# Nanobody replacements against a DUF4399 domain-containing protein

The target is a DUF4399 domain-containing protein: MNRTGKGIYGMLLAALCALPLGSYAAGGASIEILSPKEGEIWTAGAHVVKYQVHPSPNGNHLHVYVDQQDEPIISHQMSHCPCSEQLPDLGPGTHRVTIKEATASHSLTGVESSVSFTVK

The starting nanobody, numbered sequentially along its chain: QLQLVESGGGLVQAGGSLRLSCTASGSTYLMGWFRQGPGKEREFVASIFVRSGSTYYADSVKGRFTISRDNAKNTLYLQMNSLKSEDTAVYYCAARTSPEYSPGSWHWGKGTRVTVSS

This is the structural model for those sequences.
């Protein structure tokens, strides 16, 4: 007899409670990071974040933040997703990527998503 | 207090060029230009990140306007070419001193008027 009820329910609950599901603003706008997955292990080399976007009405572009960097990469790739953005070279260790939606005036809409992963 | 002082506005004929300047009194993280035409809301024109020099433009000005900065003079520029009557506006220098991106995090200059005659 399997005890999968707790496991299946727990996995679904953990996924629903995880911040990587993106921020849902009024009107159903969202960002979902498709790759990497939370806790994924990447090898060294060129790395690309892949994501899905359902834009808010005033969404214009994306800010892509790597780790503690204060200056984002500016991406206009937010239609006809899945979309991707090339990340800078990452050294070994744990990294975090955060994608935030912005208006044309560089004001954040509140729609965002983030993921942590490790580079070996 | 961060102060932003614009200059270079004036009257120019359509098809002409004008260069705006803005001097900042202190350190900035992100600088840009906004404009407000008659009867319109203030709109974004262009921005530049101070450290990297990366730029972003509104679609309506791409290919005609160039934002740049002289780091030694702490001065922001907007080179405006191929001007059109719809470019008539008060142009505001704007700056952020930190990576805060709320609407209220912009510091504003007093503005400089640009009038494009046909």
């Amino acid at each position: 007899m399997n005890r999968t009820g707790k496991g299946i329910y727990g996995m679904l609950l953990a996924a629903l409670c995880a911040l990587p599901l993106g921020s849902y603003a009024a009107g159903g706008a969202s960002i979902e990071i498709l790759s990497p997955k939370e806790g994924e292990i990447w090898t060294a080399g060129a790395h690309v974040v892949k994501y899905q976007v359902h834009p808010s009405p005033n969404g214009n572009h994306l800010h892509v933040y790597v780790d503690q960097q204060d200056e984002p990469i500016i991406s206009h790739q937010m239609s006809h997703c899945p979309c991707s953005e090339q990340l800078p070279d990452l050294g070994p260790g744990t990294h975090r990527v955060t994608i935030k939606e912005a208006t044309a005036s560089h004001s954040l809409t509140g729609v965002e998503s983030s993921v942590s992963f490790t580079v070996k | 207090q961060l102060q932003l002082v614009e200059s270079g506005g004036g009257l120019v004929q359509a098809g002409g060029s004008l260069r705006l300047s803005c001097t900042a009194s202190g350190s900035t993280y992100l600088m840009g230009w906004f404009r407000q035409g008659p009867g319109k809301e203030r709109e974004f024109v262009a921005s530049i990140f101070v450290r990297s020099g990366s730029t972003y433009y509104a679609d309506s000005v791409k290919g005609r306007f160039t934002i740049s900065r002289d780091n030694a003079k702490n001065t922001l520029y907007l080179q405006m070419n191929s001007l059109k009557s719809e470019d008539t506006a008060v142009y505001y220098c704007a700056a952020r001193t930190s990576p805060e991106y709320s609407p209220g995090s912009w510091h504003w200059g007093k503005g400089t008027r640009v009038t494009v005659s046909s």

All structures and binding effects here are computed rather than measured.

## Tryptophan in place of Arg96, threonine in place of Ser102

Q: Would this variant bind less well than the starting design?

A: Yes, far less well, by prediction. In the binder's CDR3 loop, Arg96 hydrogen-bonds to the backbone of target His106, while Ser102 grazes target Ser107. The variant cannot be placed reliably, and neither replacement can be blamed alone. The start remains the incumbent.

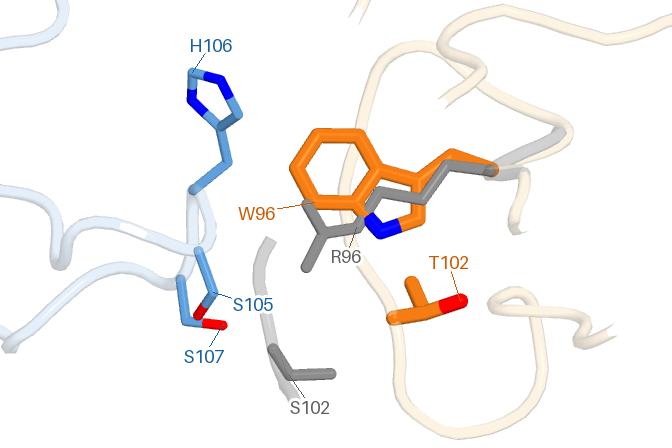
Trp96 and Thr102 (orange) overlaid on the earlier pose, with the old side chains gray and target Ser105, His106 and Ser107 blue. Only one of the repeated predictions is pictured each time, with dashes for its possible hydrogen bonds; the text follows the consensus of the predictions, so the two can differ.

## Leucine in place of Phe49, histidine in place of Ser52

Q: Can you help me understand how this pair affects recognition?

A: Predicted recognition suffers greatly. In CDR2, Phe49 rests against target Glu71, Pro72 and Ile74, and Ser52 hydrogen-bonds to that glutamate. Shrinking one side chain while enlarging the other may spoil the fit, though no dependable structure confirms it.

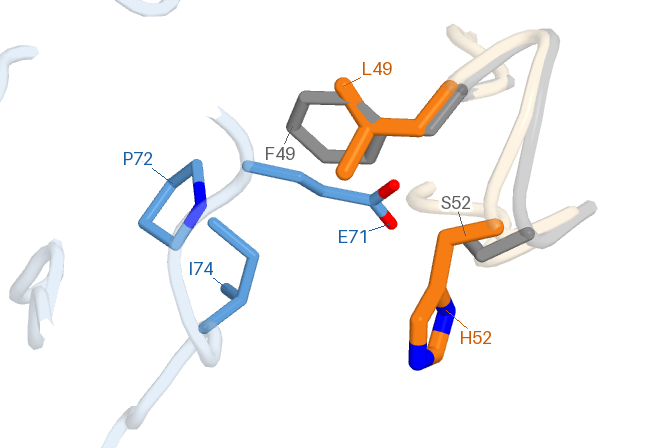
Leu49 and His52 overlaid on the earlier pose, beside target Glu71, Pro72 and Ile74.

## Asparagine in place of Tyr56, aspartate in place of Tyr101

Q: How does this step rate: helps, hurts, or neutral?

A: It hurts predicted binding. Binder Tyr56 hydrogen-bonds to target Asn60 and lies against His61, Ile74, His76 and His106; binder Tyr101 covers target His63, His106 and Leu108. Small polar groups probably cannot replace so much ring surface, although the variant's placement is uncertain.

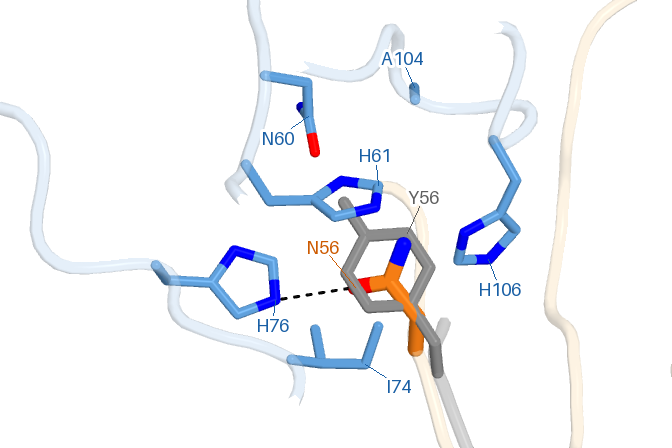
Asparagine in place of Tyr56, near target Asn60, His61, His76 and His106.

## Aspartate in place of Arg96, threonine in place of Ser102

Q: Can I order this pair without worrying about losing binding?

A: No, expect a steep drop. Aspartate lacks the reach and donor groups that Arg96 offers the backbone of target His106. However, no trustworthy structure emerges, and the threonine near target Ser107 could also contribute.

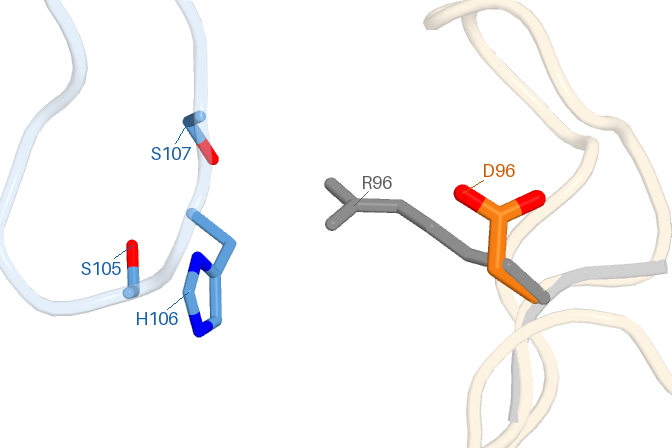
Asp96 overlaid on the earlier pose, beside target Ser105, His106 and Ser107.

## Glutamate in place of Pro103

Q: Would the Glu103 variant bind less well than the incumbent?

A: No, it is predicted to bind about as well. Proline leans on target Ser107, whereas glutamate hydrogen-bonds to both Ser105 and Ser107. The new bonds may only offset the lost packing, and proline stays.

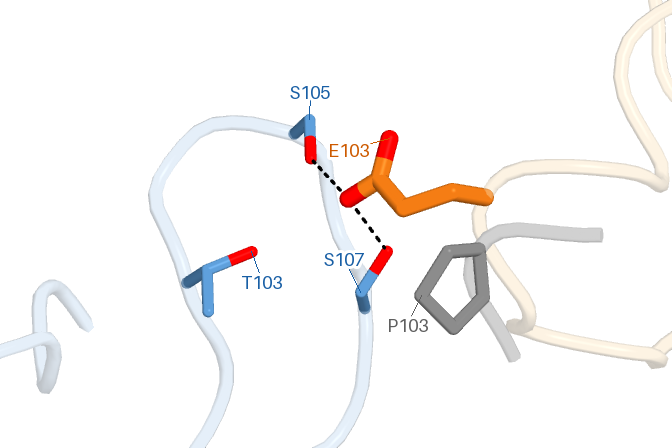
Glutamate in place of Pro103, with target Thr103, Ser105 and Ser107.

## Alanine in place of Arg51

Q: I wonder, what does this replacement do to recognition?

A: Computed recognition suffers badly, leaving no reliable pose. Arg51 only brushes target Asp70 and Glu71, so its contacts do not explain so large a loss. Attraction between its positive charge and those acids may matter.

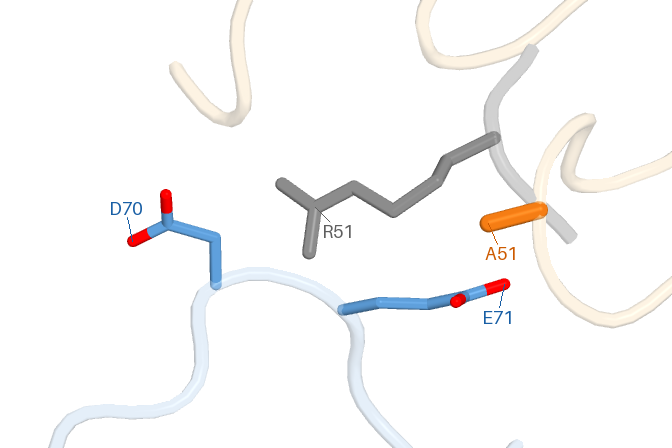
Alanine in place of Arg51, with target Asp70 and Glu71.

## Phenylalanine in place of Tyr29

Q: Is this replacement helpful, harmful, or neutral?

A: Helpful, the prediction says. In CDR1, Tyr29 lies against target Asp70 and Glu71 and hydrogen-bonds to the Asp70 backbone. Phenylalanine keeps the packing without the bond, suggesting that the hydroxyl does not repay the cost of leaving water. The Phe29 variant becomes the incumbent.

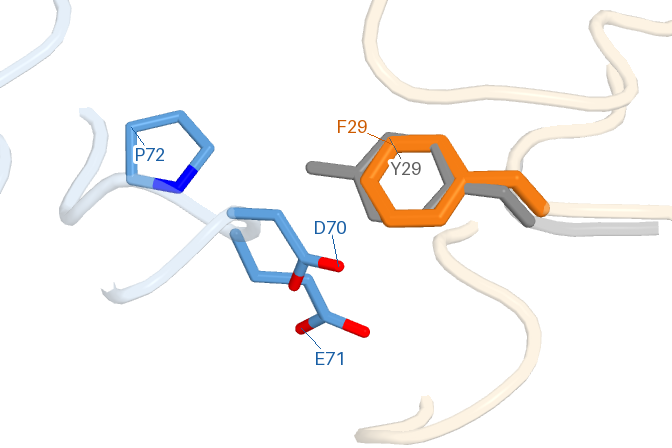
Phenylalanine in place of Tyr29, with target Asp70, Glu71 and Pro72.

## Aspartate in place of Ser102

Q: Could I order this variant without risking binding?

A: No, predicted binding falls sharply, and the pose is uncertain. Ser102 hardly meets target Ser107, so direct contacts offer little explanation. A charge here might disturb the shape of CDR3.

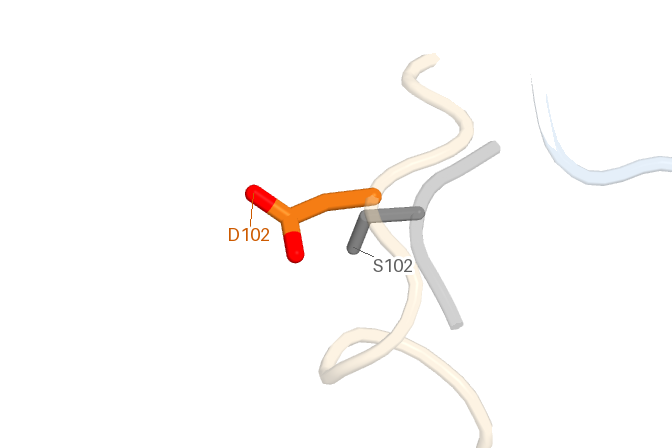
Aspartate in place of Ser102, with no target residue near enough to draw.

## Tyrosine in place of Arg96, phenylalanine in place of Tyr101

Q: Would this pair bind less well than the incumbent?

A: Yes, modelled binding weakens. Arg96 hydrogen-bonds to target His106 and, in this incumbent, Ser107; tyrosine merely skims Ser105 and Ser107. Phe101 retains the old ring's contacts and adds target Pro72. The lost arginine bonds seem the likelier cause, though this step cannot separate the replacements.

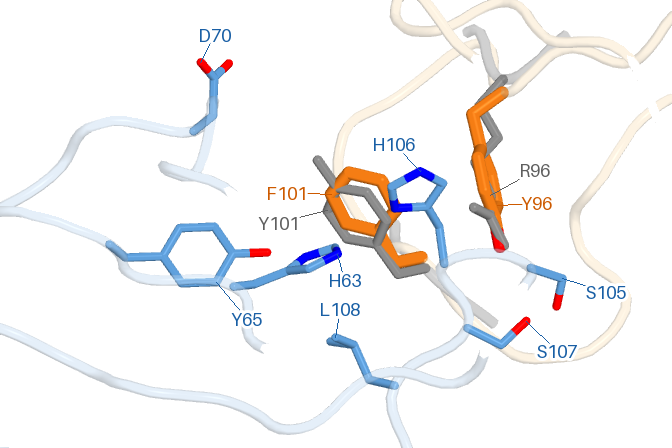
Replacements Tyr96 and Phe101, near target His63, His106, Ser107 and Leu108.

## Glutamine in place of Arg51, lysine in place of Ser52

Q: Could you explain how recognition responds to these two?

A: It suffers in the prediction. The incumbent's Arg51 forms salt bridges with target Asp70 and Glu71, and its Ser52 hydrogen-bonds to Glu71. Both new residues touch Glu71 and make backbone hydrogen bonds to it, but the bridges vanish. Moving the positive charge one position along apparently does not compensate.

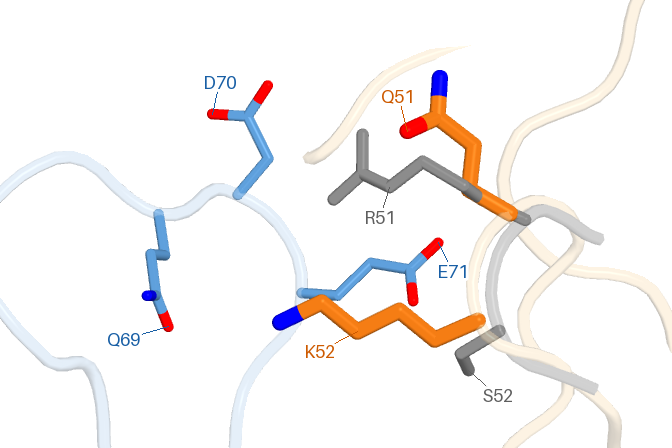
Replacements Gln51 and Lys52, with target Gln69, Asp70 and Glu71.

## Methionine in place of Tyr56

Q: Your verdict on methionine here: helps, hurts, or neutral?

A: Neutral, as computed. Methionine loses the hydrogen bond to target Asn60 but still fits against His61, His76 and His106, so packing seems to be this position's main job. The incumbent keeps tyrosine.

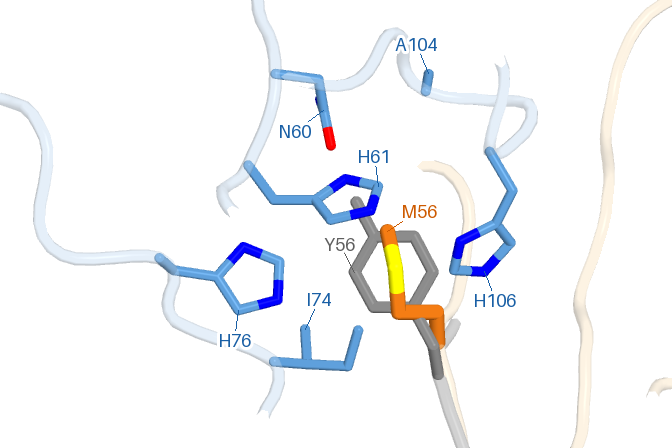
Methionine in place of Tyr56, near target Asn60, His61, His76 and His106.

## Aspartate in place of Ser47

Q: Can I order this one and count on keeping binding?

A: No, binding is expected to drop. Both side chains hydrogen-bond to target His106, and binder Tyr56 even gains contact with target Ile74, so the contacts leave the loss unexplained. Burying a charge may be costly.

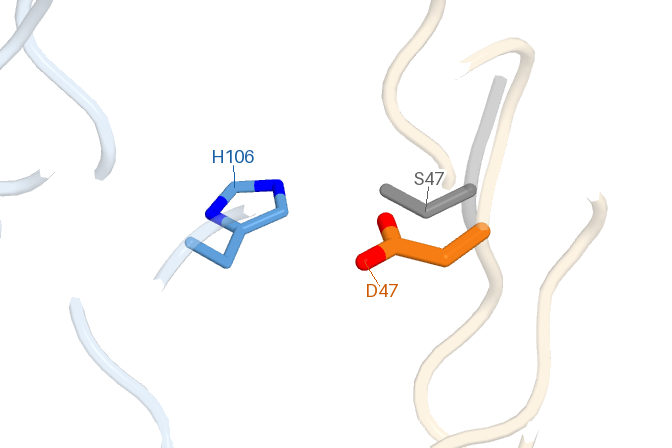
Aspartate in place of Ser47, with target His106.

## Lysine in place of Ser52

Q: Would this replacement alone bind less well than the incumbent?

A: Yes, less well, by prediction. Lysine trades serine's bond to target Glu71 for a backbone bond and packing, and also hydrogen-bonds to target Gln69. Meanwhile, binder Arg96 loses its bond to target Ser107. Accommodating the longer side chain may shift the binder unfavorably.

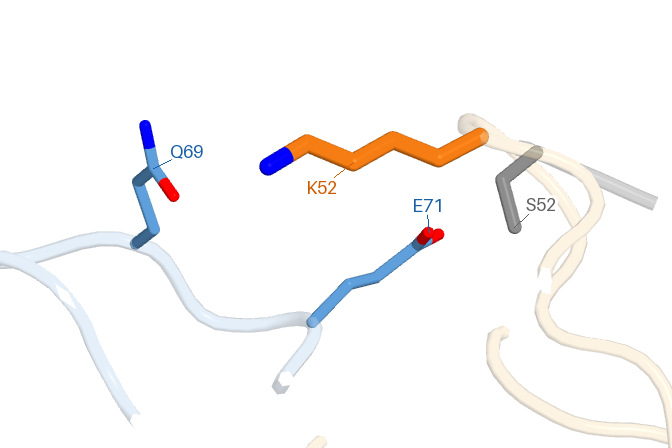
Lysine in place of Ser52, with target Gln69 and Glu71.

## Glutamate in place of Pro103, alongside Phe29

Q: I wonder how this replacement affects recognition in the present incumbent?

A: Predicted recognition improves. Glutamate hydrogen-bonds to target Ser105 and Ser107, this time preserving proline's packing against Ser107 and adding a backbone bond there. Binder Tyr101 also gains contact with target Tyr65. A replacement's value seems to depend on its background, and Glu103 joins Phe29 in the incumbent.

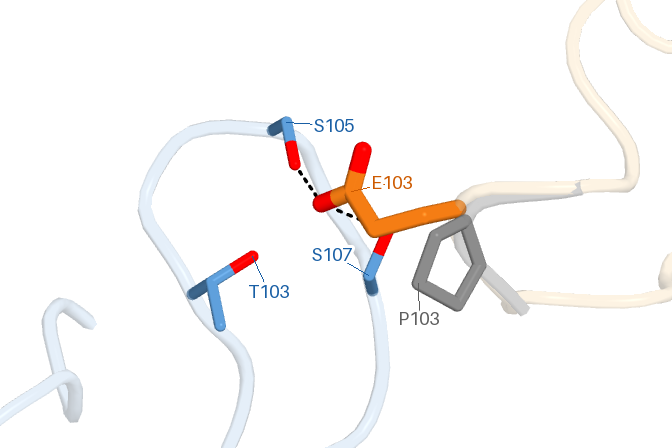
Glutamate in place of Pro103, beside target Thr103, Ser105 and Ser107.

## Leucine in place of Tyr56, asparagine in place of Arg96

Q: Does this step help, hurt, or change nothing?

A: It hurts modelled binding severely. Leucine keeps tyrosine's three target histidines but drops the Asn60 bond. Asn96 makes no lasting contact, and binder Glu103 loses part of its hold on the target serines. Since methionine tolerates losing the Asn60 bond, arginine's removal is the stronger suspect.

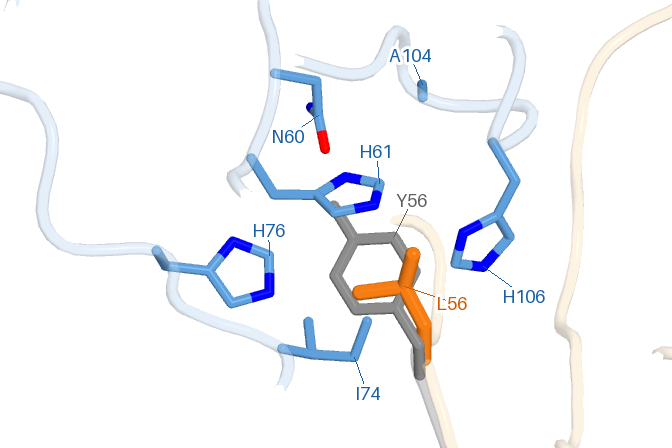
Leucine in place of Tyr56, near target Asn60, His61, His76 and His106.

## Histidine in place of Ser52, tyrosine in place of Glu103

Q: Can I order these together without fear for binding?

A: No, a large loss is predicted. Ser52 bonds to target Glu71, and Glu103 to target Ser105 and Ser107. Bulky rings may fit poorly at either polar site, but without a credible pose that remains conjecture.

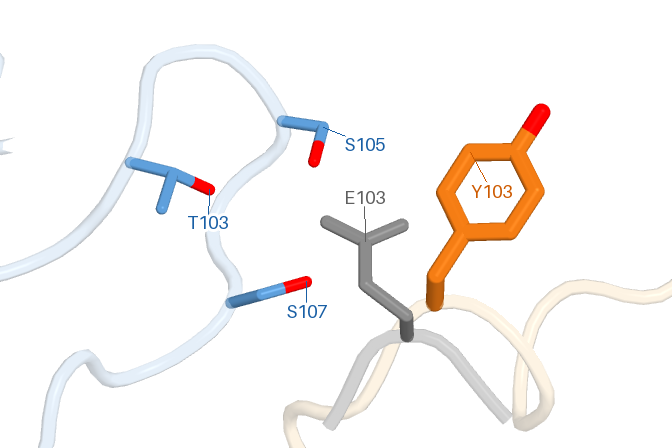
Tyrosine in place of Glu103, with target Thr103, Ser105 and Ser107.

## Serine in place of Arg96, aspartate in place of Glu103

Q: Would this variant bind less well than the incumbent?

A: Yes, computed binding declines. Serine sustains neither of arginine's bonds to target His106 and Ser107. Aspartate, one carbon shorter than glutamate, bonds to target Ser107 but misses Ser105. Reach plausibly matters at both positions.

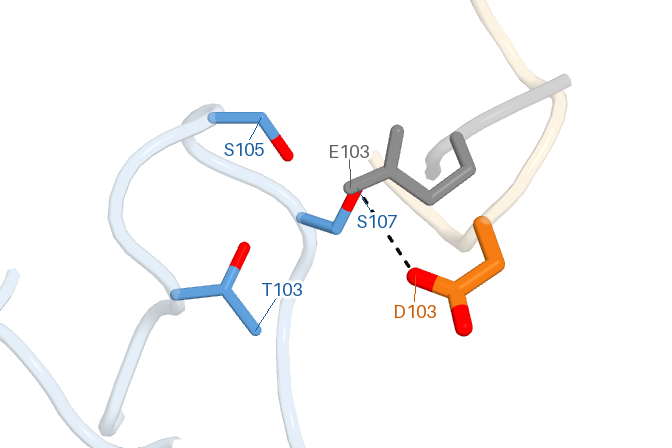
Aspartate in place of Glu103, with target Thr103, Ser105 and Ser107.

## Leucine in place of Arg96, asparagine in place of Pro99

Q: Can you talk me through this pair's effect on recognition?

A: Predicted recognition suffers heavily. Asn99 touches target Asp70 as proline does, but Leu96 finds no stable partner, and binder Tyr101 and Glu103 both shed contacts. Losing arginine's bonds, proline's stiffness, or both may loosen CDR3.

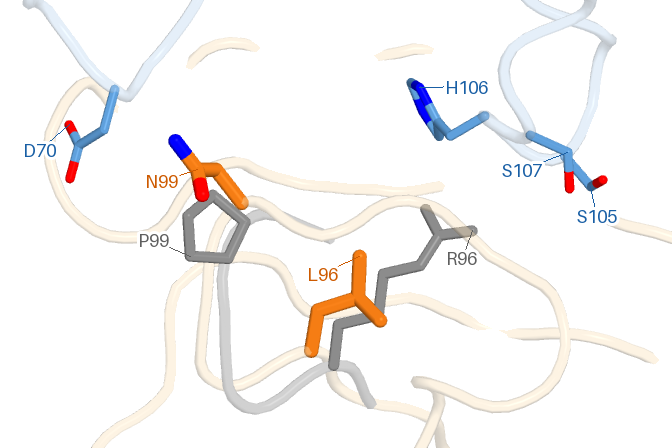
Replacements Leu96 and Asn99, with target Asp70, Ser105, His106 and Ser107.

## Methionine in place of Tyr56, phenylalanine in place of Tyr101

Q: How does this pair rate: helps, hurts, or neutral?

A: It helps predicted binding greatly. Met56 gives up the bond to target Asn60 while staying against His61, His76 and His106. Phe101 loses contact with target Tyr65 and a bond to the Asp70 backbone, keeps His63 and Leu108, and gains Pro72 and His106. Binder Arg96 also settles against target His106.

Shedding two hydroxyls may allow snugger packing around that histidine. Neither replacement is tested alone in this incumbent, so the credit belongs to the pair, and both are kept.

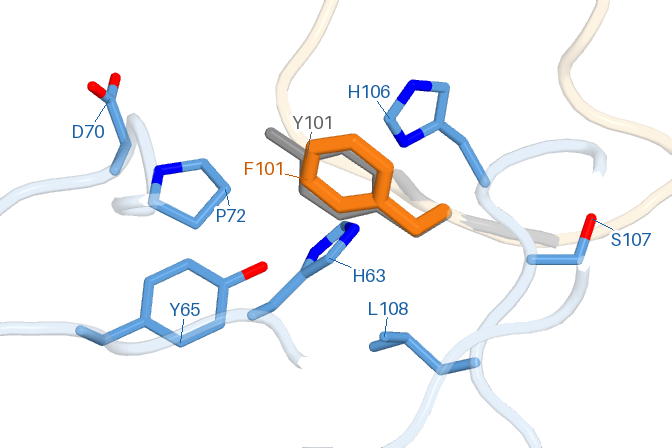
Phenylalanine in place of Tyr101, near target His63, Pro72, His106 and Leu108.

## What this target wants from a binder

The best design overall carries Phe29, Met56, Phe101 and Glu103, and is predicted to bind far better than the start: QLQLVESGGGLVQAGGSLRLSCTASGSTFLMGWFRQGPGKEREFVASIFVRSGSTMYADSVKGRFTISRDNAKNTLYLQMNSLKSEDTAVYYCAARTSPEFSEGSWHWGKGTRVTVSS

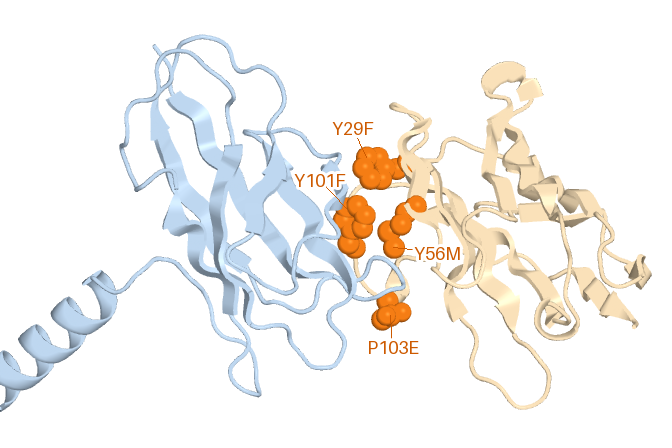
The final complex, with the target pale blue, the binder pale orange and the changed side chains as orange spheres.

The predictions favor surrounding target His106 with nonpolar side chains, here binder Leu30, Phe44, Met56 and Phe101, plus hydrogen bonds from a small, neutral Ser47 and a long Arg96. Nearby, they favor binder Glu103, which reaches both target Ser105 and Ser107. At the target's acidic Asp70 and Glu71, they favor packing from binder Phe29, Phe49 and Pro99, a positive Arg51 and a compact Ser52.

They disfavor aspartate at binder positions 47 and 102, lysine at 52, and alanine at 51. Every variant lacking Arg96 also fares worse, though each carries a second replacement. Tyrosine's hydrogen bonds at positions 29, 56 and 101 appear dispensable, provided the replacement preserves the packing.